# Substitutions in a nanobody against a Pseudomonas DUF2790 protein

The target is a DUF2790 domain-containing protein from Pseudomonas: MKHIKLAMIIAAAMAMPFAMASDLTDKESDRVLHKNQALVQKYAEDHGKPAPQVIKYKYGMEMDIFKVVSVSRPADVCRVVPARITYEDSQGSLNTIEYLVMGTGCRSDG

The starting nanobody, numbered sequentially along its chain: QVQLQESGGGLVQPGGSLRLSCAASGTISGSLLMGWYRQAPGKERELVASILLDGGKNYAESVEGRFTISRDNVKNTLYLQMNSLKPEDTAMYYCRDYTSDSWGQGTQVTVSS

Here is the predicted structure of the unmutated complex.
Amino acid sequence: MKHIKLAMIIAAAMAMPFAMASDLTDKESDRVLHKNQALVQKYAEDHGKPAPQVIKYKYGMEMDIFKVVSVSRPADVCRVVPARITYEDSQGSLNTIEYLVMGTGCRSDG
Amino acid sequence: QVQLQESGGGLVQPGGSLRLSCAASGTISGSLLMGWYRQAPGKERELVASILLDGGKNYAESVEGRFTISRDNVKNTLYLQMNSLKPEDTAMYYCRDYTSDSWGQGTQVTVSS
Repeated sequence: MKHIKLAMIIAAAMAMPFAMASDLTDKESDRVLHKNQALVQKYAEDHGKPAPQVIKYKYGMEMDIFKVVSVSRPADVCRVVPARITYEDSQGSLNTIEYLVMGTGCRSDG
Repeated sequence: QVQLQESGGGLVQPGGSLRLSCAASGTISGSLLMGWYRQAPGKERELVASILLDGGKNYAESVEGRFTISRDNVKNTLYLQMNSLKPEDTAMYYCRDYTSDSWGQGTQVTVSS
């Protein structure tokens, strides 16, 4: 016995407004972070730990840093880019914090 | 690559104090985390203290209450004030900037009774 009285109207608006801020420098920054994520994933697997969630840094947040596992180097571009630090806390859990830093591609006079 | 140079080590009696400095050749104002490590003979290098860009600090249990880390982002210098020194604090002390993955060459601290 079927009662088909529920009309499911799904208006799927294709969200195609891409974040078109992506350029070659944005793609280079993403590549750096993906490499770091892979390194952290391998470290977690090698040590029998869950892979950490990525949490964005906030001024004043507490970071119980017992051991630093990895730090991504900032992308080689002249703009503010994300970077990540992964650490073990005093309870042995892995944590990854993402923060903003100036990339390393700026010309320097000295 | 940022170059780091430690200074301020030396020979001191138990209960004494030393202040270590780490001068950077470039800006550290974009470095989220800096730290001091030490390595005693026959032991692995261990984190002693770390400091975040916003001033948040972490200390190894063995030094908490006796050591104080600080950073001067204008002078591009990291400091470690070491009070109530013990023979167990004898080690080579190293400065680290995590963002550039740079280490200093180290400064020796010797606490002898």

None of these binders was made or tested; all structures and binding effects are predictions.

## Trial 1

In which direction does Ser100Thr push binding? Neither way, by the prediction, so the starting design remains the parent sequence. Serine in the binder's CDR3 loop only grazes target Arg73, and threonine keeps no steady contact. Binder Asn58 also loses its hydrogen bond to the backbone of target Ile65, at no evident cost.

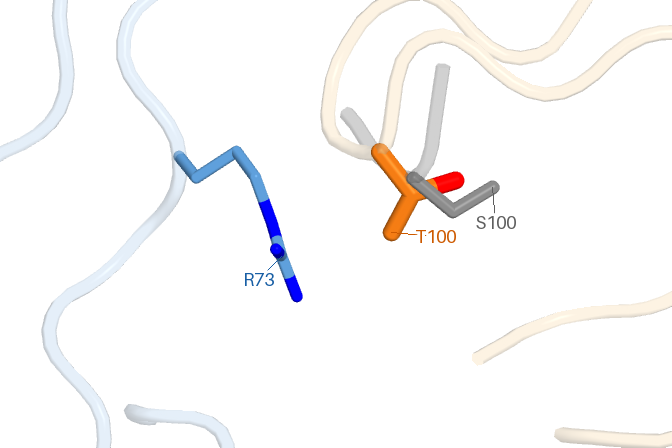
Ser100Thr near target Arg73, with the old side chain gray, the new one orange and target residues blue. The close-ups each come from a single predicted structure, whose polar contacts are dashed; some don't hold up in repeat predictions, and the text doesn't count them.

## Trial 2

Do Leu52Asn and Thr99Ile make the association less stable? Yes, it is predicted to weaken, and both are dropped. Leu52 in CDR2 rests against target Met63, while the binder's Thr99 in CDR3 hydrogen-bonds to target Tyr99. Asparagine makes a greasy contact polar and isoleucine removes a hydroxyl, so either could be responsible.

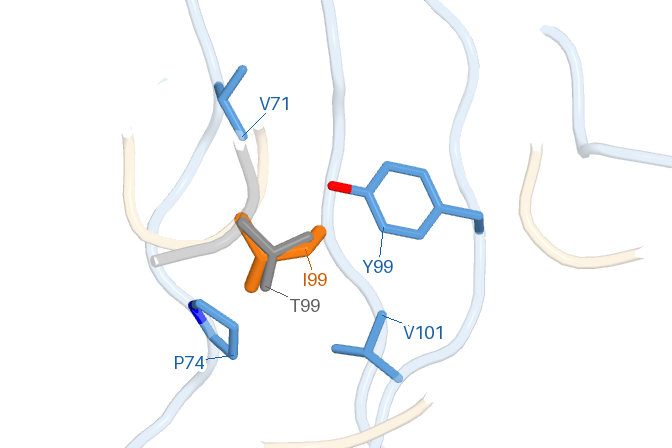
Thr99Ile with target Val71, Pro74, Tyr99 and Val101.

## Trial 3

Does Leu52Gly make the nanobody bind better? No, predicted binding is worse, and leucine stays. The variant cannot be placed reliably on the target, but glycine has no side chain to offer Met63, suggesting that this hydrophobic contact matters.

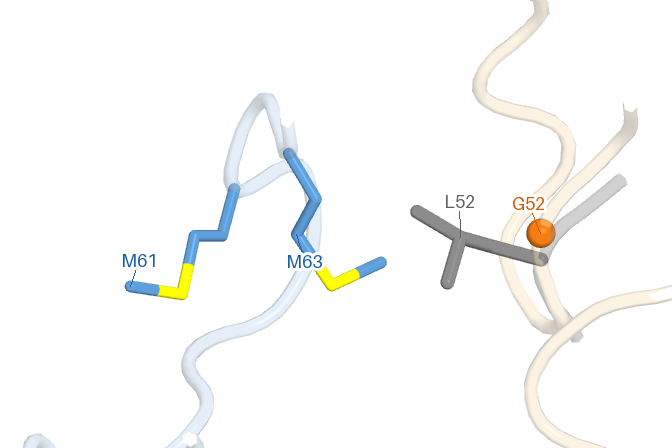
Leu52Gly with target Met61 and Met63.

## Trial 4

What verdict would you give Leu32Ile? Unfavorable: computed binding falls, and the parent sequence stands. Leu32 in CDR1 lies against target Tyr57 and Tyr99. Isoleucine is equally large and greasy but branches nearer the backbone, so shape may matter against these rings.

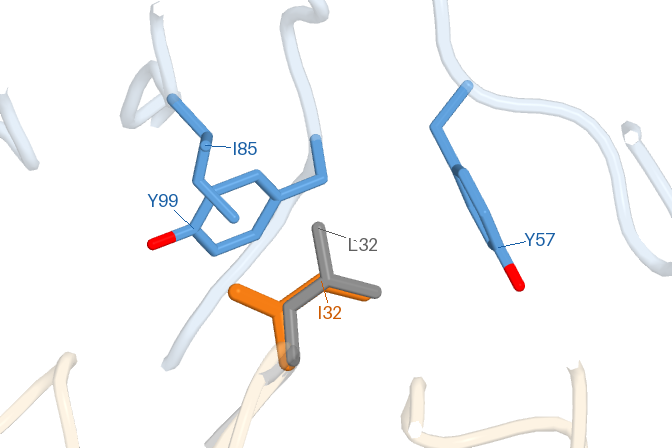
Leu32Ile with target Tyr57, Ile85 and Tyr99.

## Trial 5

Would Leu32Tyr with Leu33Tyr hurt binding? Yes, the pair is predicted to hurt and is discarded. These CDR1 leucines cover neighboring patches, Leu32 meeting the target's tyrosines and Leu33 its Ile65 and Ile85. Bulky rings may crowd those patches, though this trial cannot separate their effects.

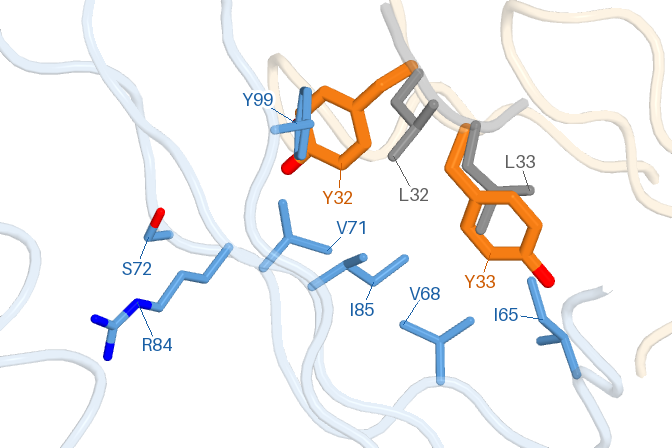
Leu32Tyr and Leu33Tyr laid onto the parent sequence's pose, with target Ile65, Val68, Ile85 and Tyr99.

## Trial 6

What happens to binding with Asn58Tyr and Ser100Asn? It is expected to drop, so neither is kept. Asn58 in CDR2 hydrogen-bonds to the target backbone at Met63 and Ile65, using a compact amide that tyrosine lacks. That seems a likelier loss than Ser100's glancing contact, but neither substitution is tried alone.

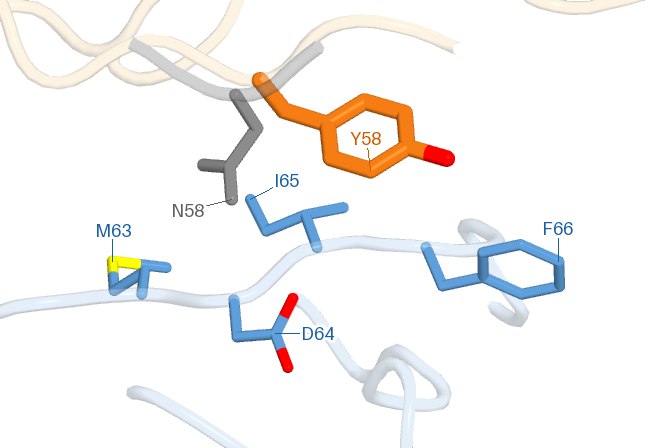
Asn58Tyr with target Met63, Asp64, Ile65 and Phe66.

## Trial 7

Which way does Leu32Tyr alone move binding? Downward in the prediction, leaving the parent sequence unchanged. Aromatic rings can stack, but no dependable pose puts this one against target Tyr57 and Tyr99. The substitution is therefore unfavorable even without its partner from trial 5.

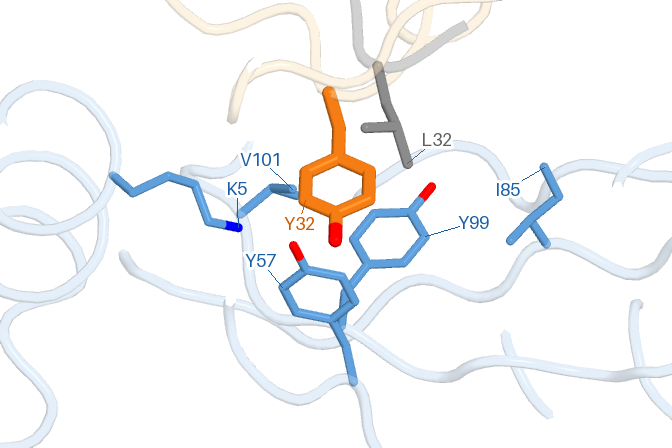
Leu32Tyr with target Tyr57, Ile85, Tyr99 and Val101.

## Trial 8

Does Leu53Ile destabilize the association? No, the complex is predicted to be more stable, and this variant becomes the parent sequence. Leucine at this CDR2 position has no steady target contact, whereas isoleucine reaches target Tyr57. Its earlier branch may put nonpolar surface where the ring can meet it. In CDR3, binder Asp101 also gains contact with target Val71.

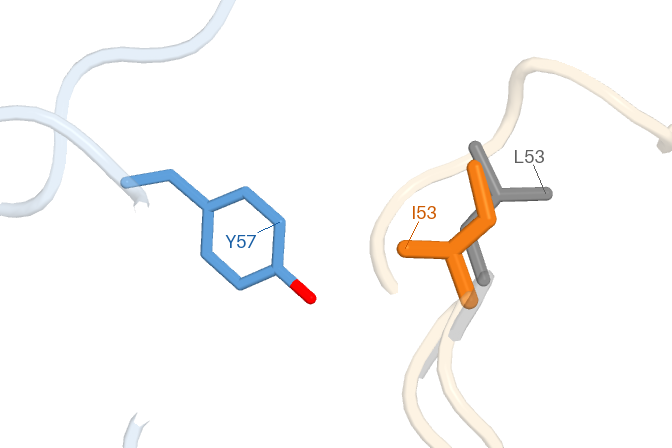
Leu53Ile with target Tyr57.

## Trial 9

Do Leu32Met and Leu52Pro improve binding? No, predicted binding is far worse, and both are rejected. They replace the leucines that meet the target's tyrosines and Met63. Methionine is unbranched and flexible, while proline constrains the backbone and could distort CDR2; their shares of the loss are unknown.

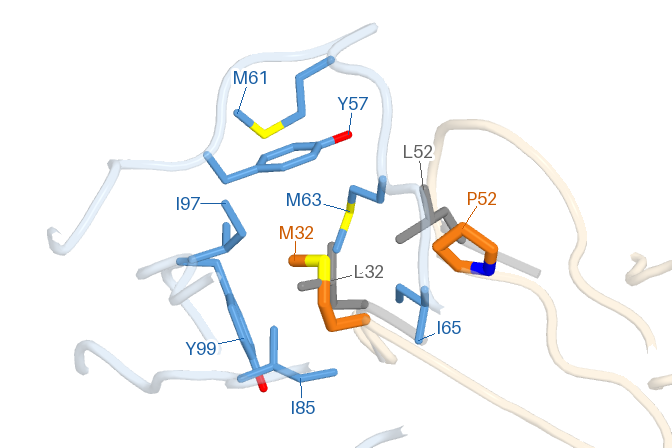
Leu32Met and Leu52Pro with target Tyr57, Met63, Ile85 and Tyr99.

## Trial 10

How would you judge Asp54Phe with Asn58Arg? Strongly unfavorable for computed binding, so neither is carried forward. In CDR2, Asp54 hydrogen-bonds to target Tyr57 and the Gly60 backbone while touching Tyr59. Phenylalanine's side chain cannot make those bonds, and arginine may be too long to reproduce Asn58's backbone bonds. Either could disrupt the hold on this target loop.

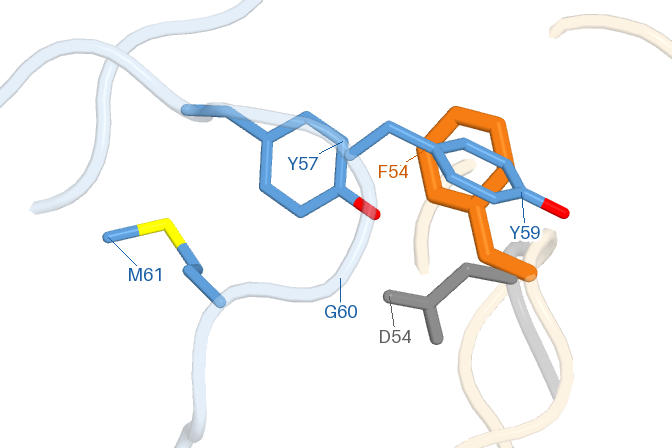
Asp54Phe laid onto the parent sequence's pose, with target Tyr57, Tyr59, Gly60 and Met61.

## Trial 11

Would Leu32Ile hurt now that Ile53 is present? Yes, the predicted loss is large, and Leu32 is retained. As in trial 4, leucine's fit against target Tyr57 and Tyr99 gives way to an uncertain pose. Ile53 evidently does not compensate for the altered branching.

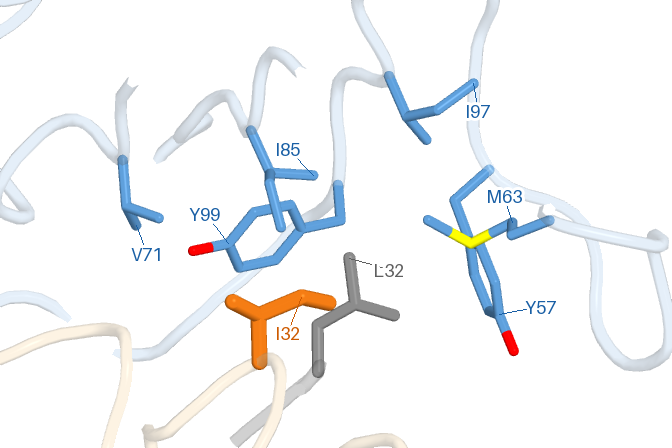
Leu32Ile with target Tyr57, Met63, Ile85 and Tyr99.

## Trial 12

What becomes of binding with Leu33Met and Arg96Met? It is predicted to fall sharply, and the parent sequence stands. Leu33 nestles against target Ile65 and Ile85, whereas Arg96 in CDR3 only brushes target Val68. Methionine may fit the isoleucines less well, or losing arginine's charge may unsettle the binder; the contacts cannot decide.

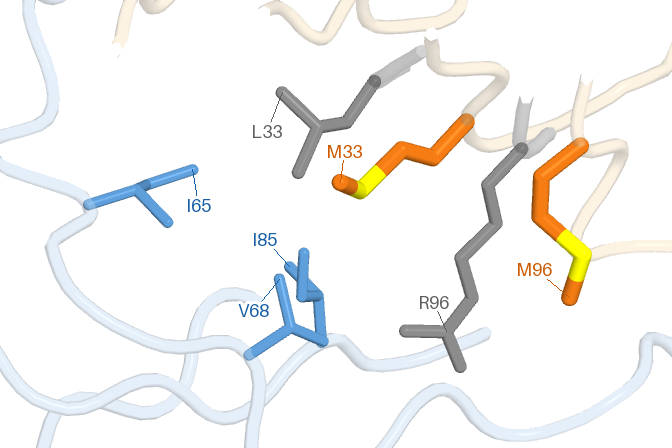
Leu33Met and Arg96Met with target Ile65, Val68 and Ile85.

## Trial 13

Where does Ile53Tyr send binding? Steeply downward in the prediction, so isoleucine stays. Its contact with target Tyr57 is replaced by no trustworthy arrangement. Since isoleucine also outperforms leucine here, the position seems to favor a particular compact shape.

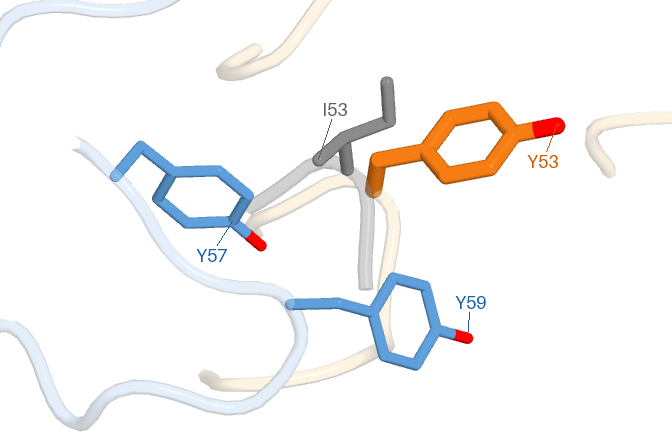
Ile53Tyr with target Tyr57 and Tyr59.

## Trial 14

Does Asp54Thr make the complex less stable? Yes, much less by the computation, and it is set aside. Threonine is polar, but its neutral hydroxyl probably cannot replace the carboxylate that bridges target Tyr57 and the Gly60 backbone.

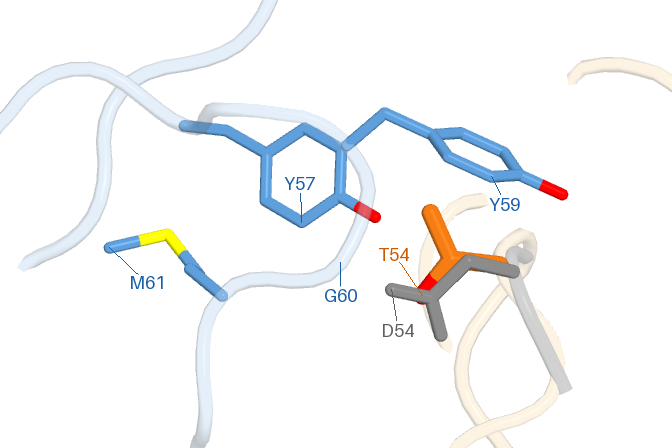
Asp54Thr laid onto the parent sequence's pose, with target Tyr57, Tyr59, Gly60 and Met61.

## Trial 15

Does Leu32Gly help the nanobody bind? No, it is predicted to bind far worse and is dropped. Removing the side chain presumably leaves a gap against target Tyr57 and Tyr99, and may also loosen CDR1.

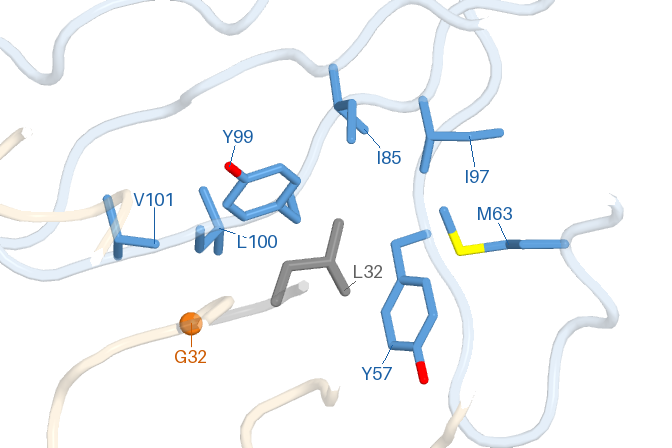
Leu32Gly with target Tyr57, Met63, Ile85 and Tyr99.

## Trial 16

What is the verdict on Leu32His? Very unfavorable for modelled binding, so the parent sequence is kept. Histidine offers a flat, polar ring where leucine meets the target's tyrosines. Together with the other replacements, this suggests a need for both leucine's shape and its nonpolar character.

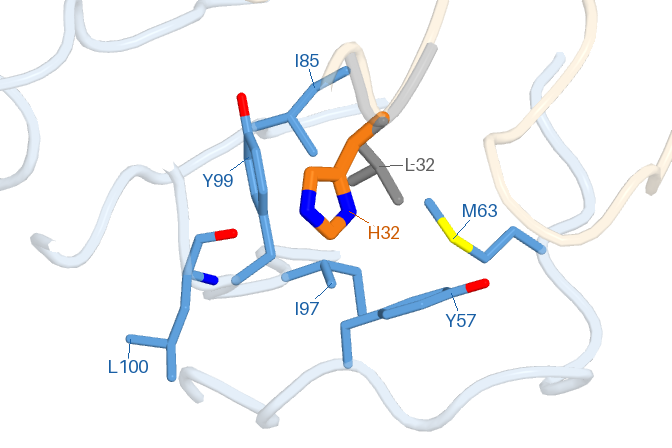
Leu32His laid onto the parent sequence's pose, with target Tyr57, Met63, Ile85 and Tyr99.

## Trial 17

Would Tyr98Phe with Ser100Thr hurt binding? No, they are predicted to help greatly, and both are kept. In CDR3, Phe98 touches target Val68, Val71 and Ile85, just as tyrosine does, while Thr100 skims Arg73 where serine now has no steady contact. These contacts hardly explain so large a gain. Shedding a hydroxyl may suit the greasy patch, and Ser100Thr alone is neutral in trial 1. That trial lacks Ile53, however, and Tyr98Phe is never isolated, so the credit belongs to the pair.

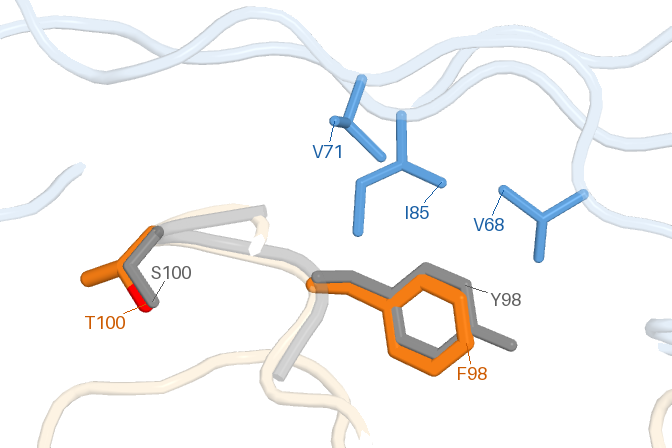
Tyr98Phe and Ser100Thr with target Val68, Val71 and Ile85.

## What this target wants from a binder

The best design carries Leu53Ile, Tyr98Phe and Ser100Thr, and is predicted to bind far better than the start, with a confidently modelled interface: QVQLQESGGGLVQPGGSLRLSCAASGTISGSLLMGWYRQAPGKERELVASILIDGGKNYAESVEGRFTISRDNVKNTLYLQMNSLKPEDTAMYYCRDFTTDSWGQGTQVTVSS

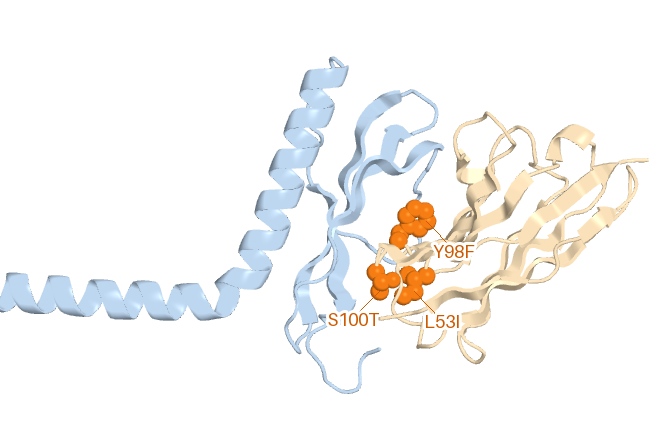
The final complex, with the target pale blue, the binder pale orange and side chains that differ from the start as orange spheres.

The predictions favor closely fitted hydrophobic side chains: binder Leu32 against target Tyr57 and Tyr99, Leu33 against Ile65 and Ile85, Leu52 against Met63, and Ile53 against Tyr57. They also favor Phe98 over the target's Val68, Val71 and Ile85, in combination with Thr100 at the edge.

Short polar side chains complete the modelled interface. Binder Asp54 hydrogen-bonds to target Tyr57 and the Gly60 backbone, Asn58 to the Met63 and Ile65 backbone, and Thr99 to Tyr99. Binder Asp101 lies against target Val71 and Arg73. Support for Leu33, Asn58 and Thr99 is less direct, since they are changed only in pairs.

The predictions argue against replacing Leu32, even with its isomer, removing the side chain at 52, putting tyrosine at 53, or trading away the carboxylate at 54. No added aromatic ring is rewarded, and the favored substitutions are small adjustments of shape and polarity that preserve these contacts.